Designing a nanobody against ribonuclease P protein

The target is the ribonuclease P protein component from Desulfobacterales: MMHPGGERIQKRDKLLKRSKFLYLARYGHSVHNRYFVVAYCSNRFGRPRLGVTVTRKIGGAVVRNRLKRIVREYFRRHRHQIGESRDINVIAKKAAANVSTGQAFAALEYLFGKIREHTD

The starting nanobody, numbered sequentially, is the first template: EVQLVESGGGLVQAGGSLRLSCAASGFTIDDSFMYWYRQAPGKEREWVAAILFDDPIDYADSVKGRFTISRDNSKNTVYLQMNSLKPEDTAVYYCNVKDFSGSPYARNYWGQGTQVTVSS

Predicted structure:
Amino acid sequence: MMHPGGERIQKRDKLLKRSKFLYLARYGHSVHNRYFVVAYCSNRFGRPRLGVTVTRKIGGAVVRNRLKRIVREYFRRHRHQIGESRDINVIAKKAAANVSTGQAFAALEYLFGKIREHTD
Amino acid sequence: EVQLVESGGGLVQAGGSLRLSCAASGFTIDDSFMYWYRQAPGKEREWVAAILFDDPIDYADSVKGRFTISRDNSKNTVYLQMNSLKPEDTAVYYCNVKDFSGSPYARNYWGQGTQVTVSS
């Protein structure tokens, strides 16, 4: 059963190329807090697309996969609030290694709120 | 006061090697994305290499296989190892940092640059 607020994330909703992740980090807008950096820019696809970057400095595979799952679930539930036509890369910081789901959602809510306020 | 100080440039014959360093002070690079750019006389500044936290790492096509970016957080320093240098690598090389450790918005810092001259 789908969670409230969204459909499953489909392949077209994902940033799939490594070069796009790094392009956003280099040239996109960014906001951050203790747990995440979110890099973003406009796209021409009429929908938000999500990339998730969790590097080995964050932890082992279990920790990294858990963080990716948390971020993807937040996106699935809240993508309608991001605004259309945005490419977004969520990058975990070291402090996120032990973040609870509730703390992670609160941190993402703050950051995506900032993205919604930005019209550029 | 935040400073980025590049060093390690100089004159080298084609085929030679140089290692550039960028030492940061006034902040720690732990939560920073690190970049190298270069600007040859009469040309626009171009991106050369990126390292986010410890990955992902990426390079401009013109330097792939010859240049290696790395970071040492304990020395608050980022490096660019440049091997198999060609005359077309002649440029001023700049360190660039996006710092995510303070305010909710990234701070963008540039070094003063170090000259690399590759003679045939």
């Amino acid at each position: 059963m789908m969670h409230p607020g969204g459909e499953r994330i489909q392949k077209r909703d994902k940033l799939l190329k490594r070069s796009k992740f790094l392009y956003l980090a280099r040239y996109g807008h960014s906001v951050h807090n203790r747990y995440f950096v979110v890099a973003y820019c406009s796209n021409r696809f009429g929908r938000p697309r999500l990339g998730v970057t969790v590097t080995r400095k964050i932890g082992g595979a279990v920790v990294r996969n858990r963080l990716k799952r948390i971020v993807r679930e937040y996106f699935r539930r809240h993508r309608h609030q991001i605004g259309e036509s945005r490419d977004i890369n969520v990058i975990a910081k070291k402090a996120a290694a032990n973040v609870s789901t509730g703390q992670a959602f609160a941190a993402l809510e703050y950051l995506f709120g900032k993205i919604r306020e930005h019209t550029d | 006061e935040v400073q980025l100080v590049e060093s390690g440039g100089g004159l080298v014959q084609a085929g030679g090697s140089l290692r550039l360093s960028c030492a940061a002070s006034g902040f720690t690079i732990d939560d920073s994305f690190m970049y190298w750019y270069r600007q040859a006389p009469g040309k626009e500044r171009e991106w050369v290499a990126a390292i986010l936290f410890d990955d992902p790492i990426d390079y401009a096509d013109s330097v792939k296989g010859r240049f290696t970016i790395s970071r040492d957080n304990s020395k608050n320093t980022v490096y660019l190892q440049m091997n198999s240098l060609k005359p077309e690598d002649t440029a001023v090389y700049y360190c660039n940092v996006k710092d995510f450790s303070g305010s909710p918005y990234a701070r963008n810092y540039w070094g003063q640059g170090t000259q690399v001259t590759v003679s045939s």

All structures and binding effects here are computed, not measured.

1. Problem: Binder Asp54 contacts target Thr55 and Lys57, Phe100 meets target His32, Val37 and Lys93, and Tyr105 rests on target Val31. What would you expect from D54Y, F100S and Y105F? Solution: Expect much weaker binding. No reliable pose emerges, so the mutations' separate effects are unclear.

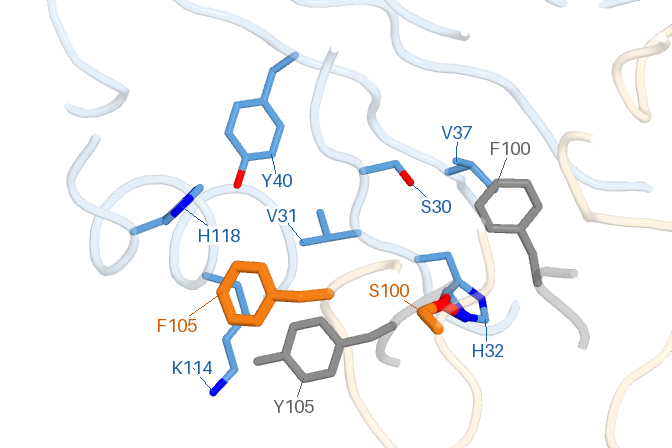
Y105F and F100S near target Val31, His32 and Val37, with old side chains gray, new ones orange and target residues blue. Dashes in these pictures mark polar contacts in a single prediction; the description keeps to bonds found in a majority of the models.

2. Problem: Binder Phe33 touches target Ala25, Val37 and Ile91, Lys98 hydrogen-bonds to the target backbone at Ala25 and Arg26, and Ala106 grazes target Ser30 and His32. Do F33M, K98D and A106Q favor binding or disfavor it? Solution: They are predicted to disfavor it. Met33 moves to target Phe21 and Gln106 bonds to target Ser30, but Asp98 finds no lasting partner, perhaps because it cannot donate hydrogen bonds to backbone carbonyls.

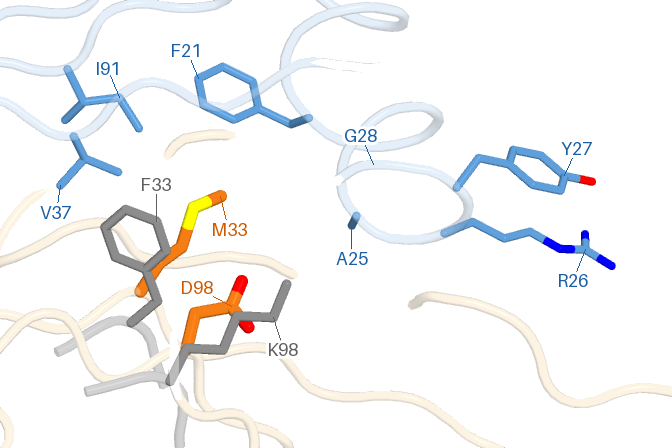
F33M and K98D near target Phe21, Ala25 and Arg26.

3. Problem: Binder Asp31 forms a salt bridge with target Lys93, Tyr35 contacts target Ala25 and Arg26, and Ser103's backbone bonds to target His32. Do D31N, Y35E and S103T reduce affinity? Solution: Yes, predicted affinity falls. There is no dependable pose to inspect, though losing a charge pair and an aromatic contact could contribute.

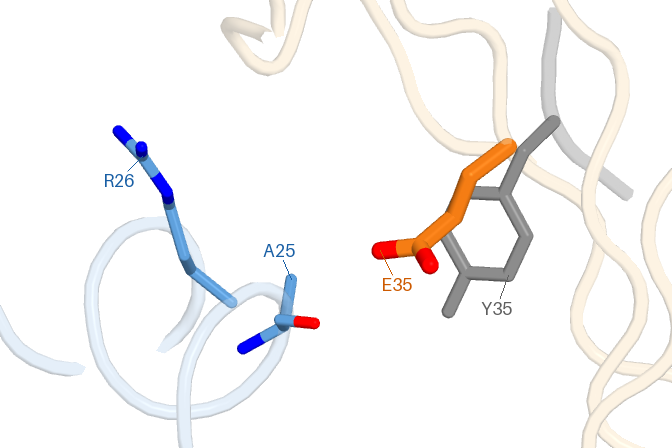
Y35E beside target Ala25 and Arg26.

4. Problem: Binder Phe53 lies against target Lys57, Ile91 and Lys93, while the backbones of Ser103 and Pro104 in CDR3 bond to target His32. Is the F53L, S103R, P104G candidate affinity-enhancing, affinity-reducing or neutral? Solution: Affinity-enhancing in the model, and it becomes the template. Leu53 makes only light contact, but Arg103 reaches target Asn33 and Tyr110. Gly104 keeps its backbone bond and adds one to target Tyr110, while binder Gly102 and Tyr105 gain bonds to target His32 and Lys114, respectively. Glycine's flexibility may help the loop settle.

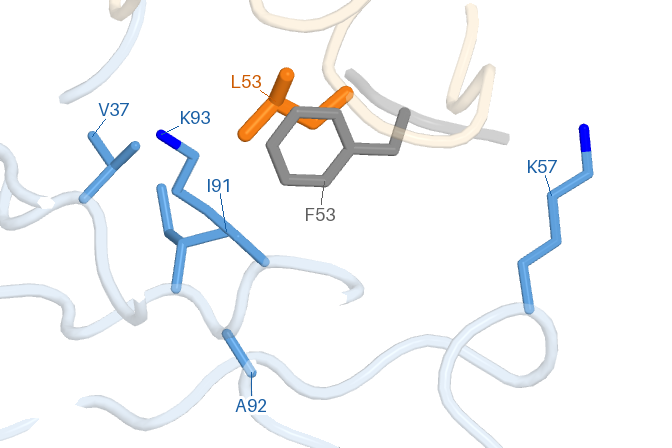
F53L near target Lys57, Ile91 and Lys93.

5. Problem: Binder Leu52 touches target Ala25, Phe100 covers target Ser30, His32 and Val37, and Arg103 meets target Asn33 and Tyr110. What would you expect from L52K, F100M and R103M? Solution: Expect much weaker binding. The pose shifts, and although Lys52 bonds to the backbone of target Ala25, neither methionine holds a contact. The salt bridge to target Lys93 also goes, suggesting a broadly disturbed fit.

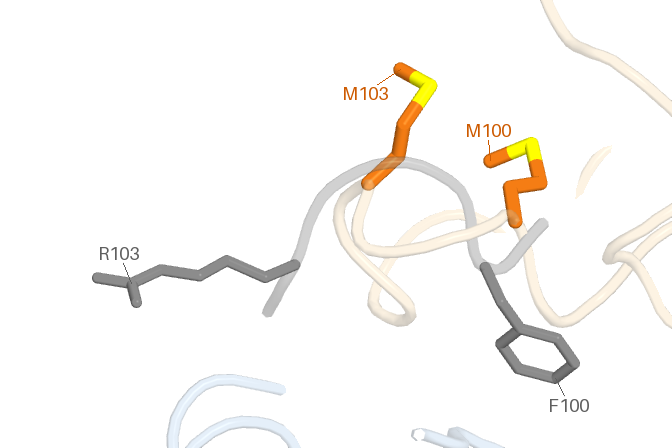
F100M and R103M, with the old binder overlaid on the new pose and no target residue near enough to draw.

6. Problem: Binder Phe33 touches target Ala25 and Ile91, Ser101 brushes target His32, and Tyr105 engages target Val31 and Lys114. Do F33M, S101A and Y105D favor binding or disfavor it? Solution: They strongly disfavor it in the prediction, leaving no trustworthy pose. A short, charged aspartate plausibly makes a poor substitute for a ring beside valine.

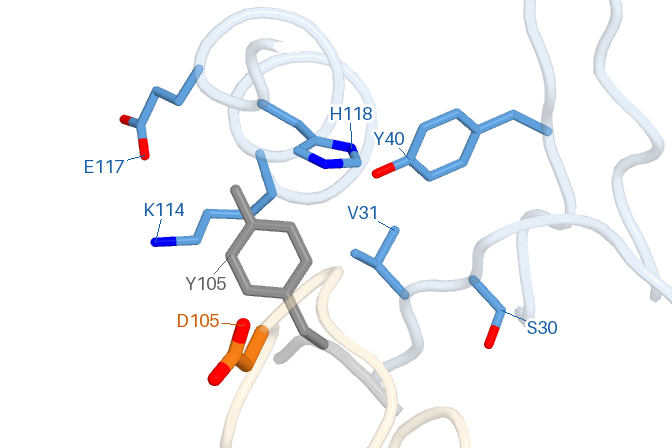
Y105D near target Val31, Lys114 and Glu117.

7. Problem: Binder Asp54 bonds to target Thr55 and touches Lys57 nearby, while Phe100 sits on target Ser30, His32 and Val37. Do D54E and F100N reduce affinity? Solution: Yes, computed affinity decreases. Glu54 loses its hold, and Asn100 hydrogen-bonds to target Ser30 and Tyr40 instead. These polar links apparently cannot repay the contacts given up.

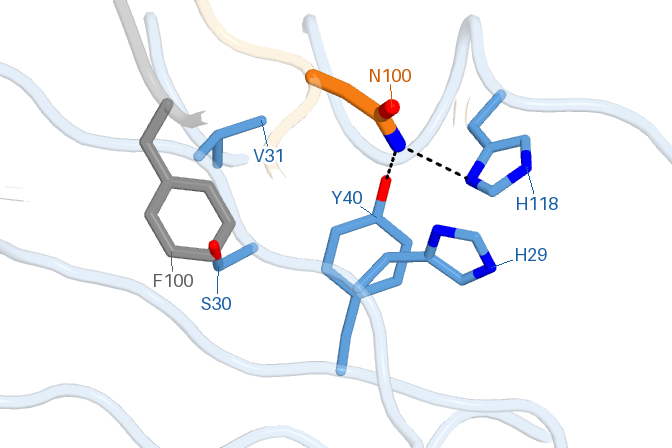
F100N near target Ser30 and Tyr40, with the old binder overlaid on the new pose.

8. Problem: Binder Asp31 pairs with target Lys93, Leu52 touches target Ala25, and Pro56 rests on target Thr55. How would you classify the D31E, L52Y, P56I candidate? Solution: It is predicted to enhance affinity and becomes the template. Glu31 keeps the salt bridge, Ile56 makes only glancing contacts, and Tyr52 spans target Leu22 and Ala25. Broader coverage of this nonpolar helix face may help, though the tyrosine is not tested alone.

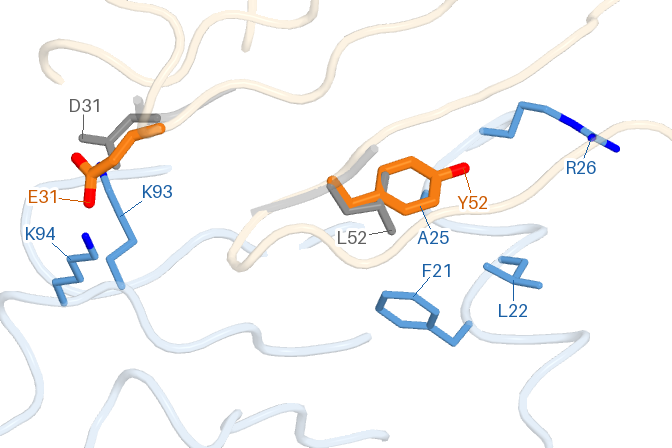
L52Y and D31E near target Leu22, Ala25 and Lys93.

9. Problem: Binder Ser101 grazes target His32, Gly104's backbone bonds to target His32 and Tyr110, and Tyr105 nestles against target Val31, Lys114 and His118. What would you expect from S101D, G104T and Y105K? Solution: Expect far weaker binding. No convincing pose forms. Threonine might restrict the loop, and Lys105 might repel target Lys114.

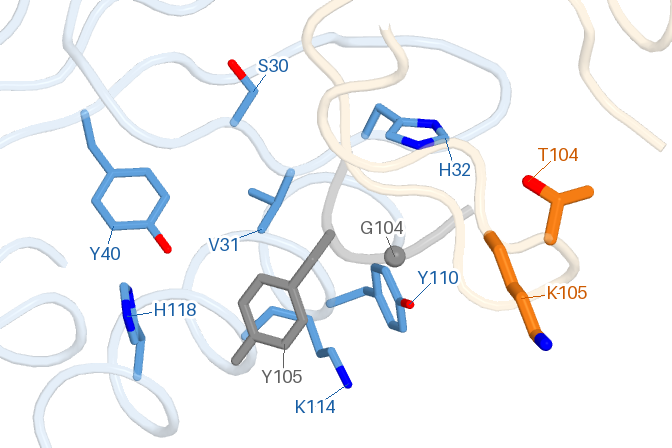
Y105K and G104T, overlaid on the template's pose, near target His32, Tyr110 and Lys114.

10. Problem: Binder Ile56 skims target Arg18 and Thr55, while Tyr105 contacts target Val31, Lys114 and His118. Do I56V and Y105H favor binding or disfavor it? Solution: They disfavor modelled binding. Val56 has no stable contact, and His105 retains only target Val31. The smaller ring probably cannot reach the target's Lys114 backbone, where tyrosine makes a hydrogen bond.

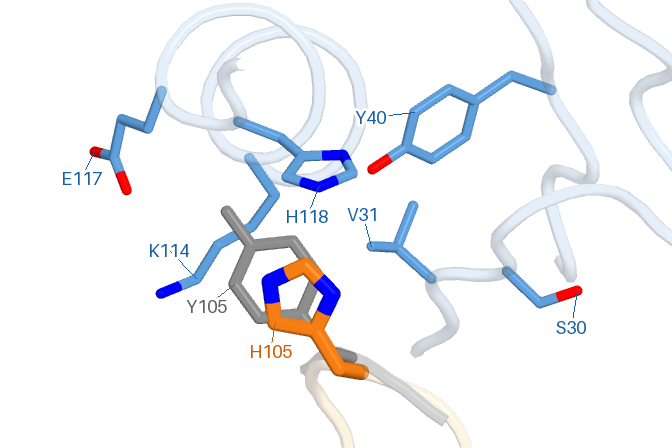
Y105H near target Val31, Lys114 and His118.

11. Problem: Binder Lys98 bonds to the target backbone at Ala25 and Gly28, Ile56 brushes target Arg18 and Thr55, and Ser101 grazes target His32. Do I56P, K98L and S101Y reduce affinity? Solution: Yes, predicted affinity drops sharply. The pose is too uncertain to read, but leucine's inability to replace lysine's hydrogen bonds may matter.

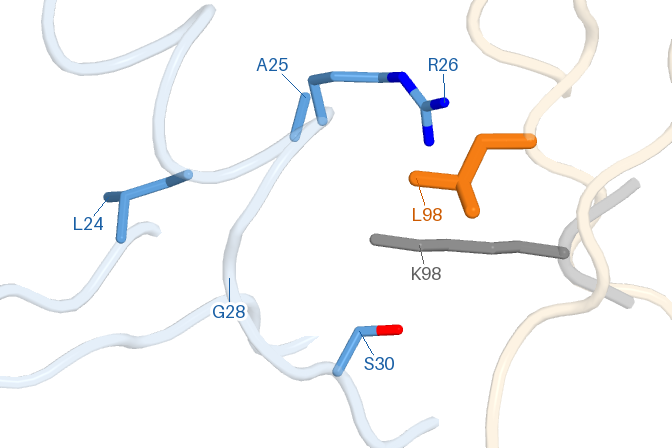
K98L near target Ala25, Arg26 and Gly28.

12. Problem: Binder Tyr52 covers target Leu22 and Ala25, and Gly102's backbone bonds to target His32. Is the Y52L, G102L candidate affinity-enhancing, affinity-reducing or neutral? Solution: Strongly affinity-reducing, as computed. Leu52 touches target Phe21 instead, while Leu102 keeps the backbone bond. Lost helix coverage, a less flexible loop or both could be responsible.

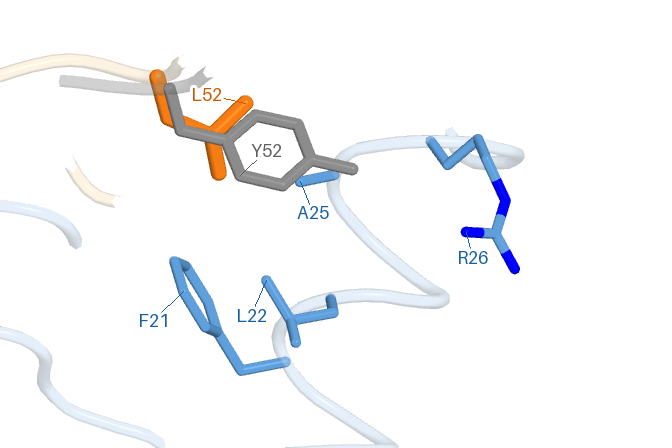
Y52L beside target Phe21, Leu22 and Ala25.

13. Problem: Binder Glu31 pairs with target Lys93, Ile56 skims target Arg18 and Thr55, and Arg103 leans on target Asn33 and Tyr110. What would you expect from E31D, I56P and R103S? Solution: Expect weaker binding. Pro56 has no persistent partner, but Asp31 and Ser103 keep their predecessors' partners, so the contacts do little to explain the decline.

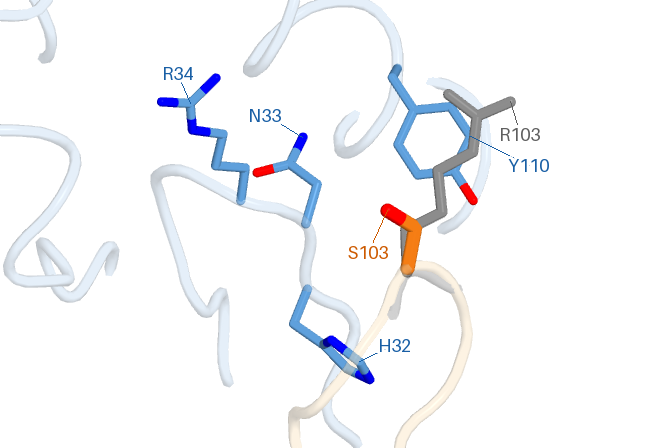
R103S near target Asn33 and Tyr110.

14. Problem: Binder Ile56 lightly meets target Arg18 and Thr55, Asp99 brushes target His32, and Phe100 engages target Ser30, His32, Val37 and Lys93. Do I56Y, D99E and F100M favor binding or disfavor it? Solution: They heavily disfavor predicted binding. Tyr56 settles on target Leu22, Thr53 and Thr55, and Glu99 remains peripheral. However, Met100 loses target Ser30 and Lys93, and binder Asp54 releases target Thr55. These losses seem to outweigh the added packing.

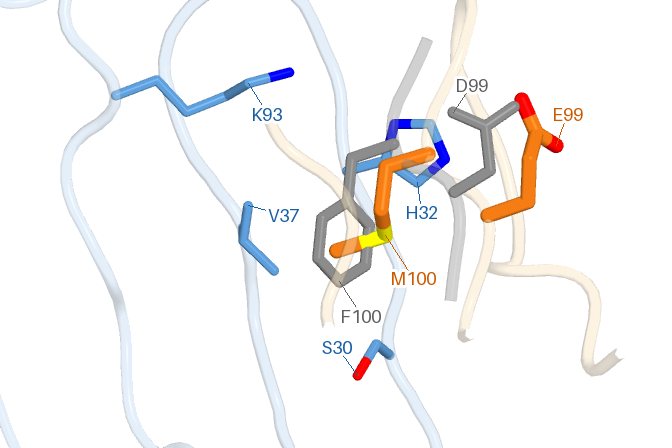
F100M and D99E near target Ser30, His32, Val37 and Lys93.

15. Problem: Binder Asp54 contacts target Thr55 and Lys57, Phe100 covers target Ser30, His32 and Val37, and Arg103 meets target Asn33 and Tyr110. Do D54T, F100I and R103K reduce affinity? Solution: Yes, modelled affinity falls steeply. Lys103 keeps both partners, but Thr54 merely grazes target Lys57 and Ile100 loses target Ser30. Position 100 may need a flat ring as well as hydrophobicity.

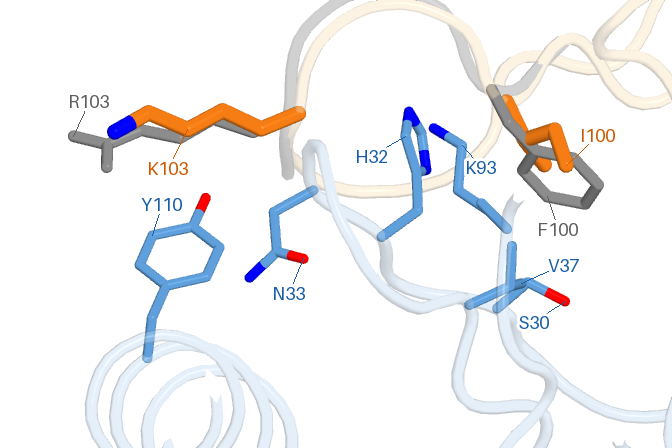
F100I and R103K near target Ser30, His32, Asn33 and Tyr110.

16. Problem: Binder Tyr35 bonds to the target's Ala25 backbone and rests on its Arg26, while binder Asp55 forms a salt bridge with target Lys57. How would you classify the Y35W, D55E candidate? Solution: Affinity-enhancing by prediction, so both mutations are kept. Trp35 only brushes tyrosine's partners, and Glu55 lies against target Thr55. Binder Glu31 trades its salt bridge for packing and a hydrogen bond at target Lys94, Tyr52 gains target Phe21, and Asp54 loses target Thr55. The mutated residues' contacts do not explain the gain, which may come from this wider adjustment.

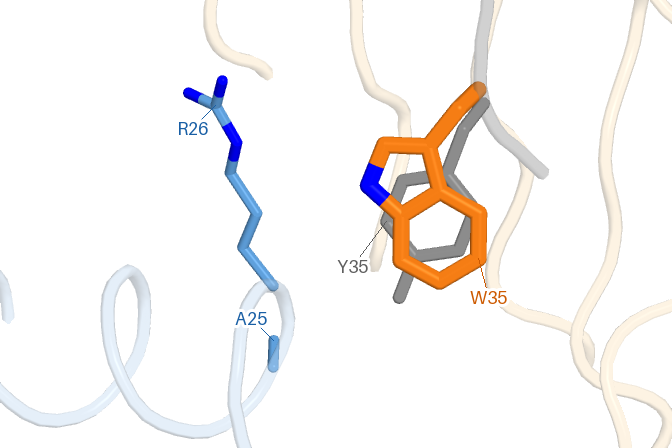
Y35W beside target Ala25 and Arg26.

Candidate 16 is the best design overall, with a confidently modelled interface and far better predicted binding than the start. It carries D31E, Y35W, L52Y, F53L, D55E, P56I, S103R and P104G: EVQLVESGGGLVQAGGSLRLSCAASGFTIDESFMWWYRQAPGKEREWVAAIYLDEIIDYADSVKGRFTISRDNSKNTVYLQMNSLKPEDTAVYYCNVKDFSGRGYARNYWGQGTQVTVSS

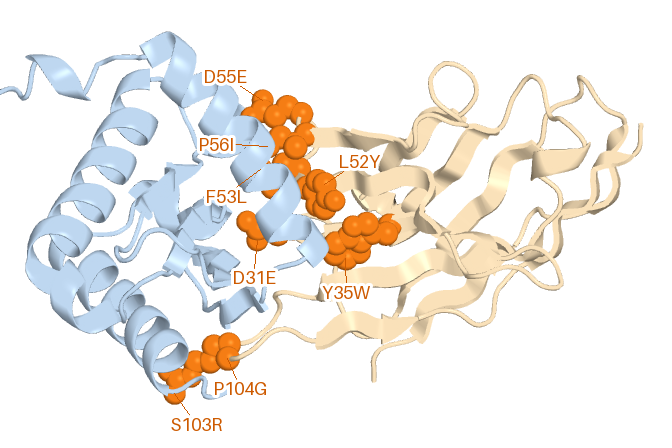
The final complex, with the target pale blue, the binder pale orange and side chains changed from the start as orange spheres.

Because every candidate combines mutations, preferences at single positions are inferences. The predictions favor a CDR3 whose backbone hydrogen-bonds along the target strand at Ser30 and His32, with flexible glycines at binder positions 102 and 104. Around these, they favor aromatic Phe100 over target His32 and Val37, long Arg103 against target Asn33 and Tyr110, and Tyr105 reaching from target Val31 to Lys114. Binder Lys98 supplies a hydrogen-bond donor to the target backbone.

Elsewhere, they favor aromatic Phe33 and Tyr52 on the target helix around Ala25, with acidic Glu31 beside target Lys93 and Lys94, and Asp54 beside target Lys57. They argue against removing the rings at binder positions 33, 35, 52, 100 and 105, replacing Asp54, Lys98 or Ser101, or enlarging the two glycines, even when the new side chain looks like a conservative swap.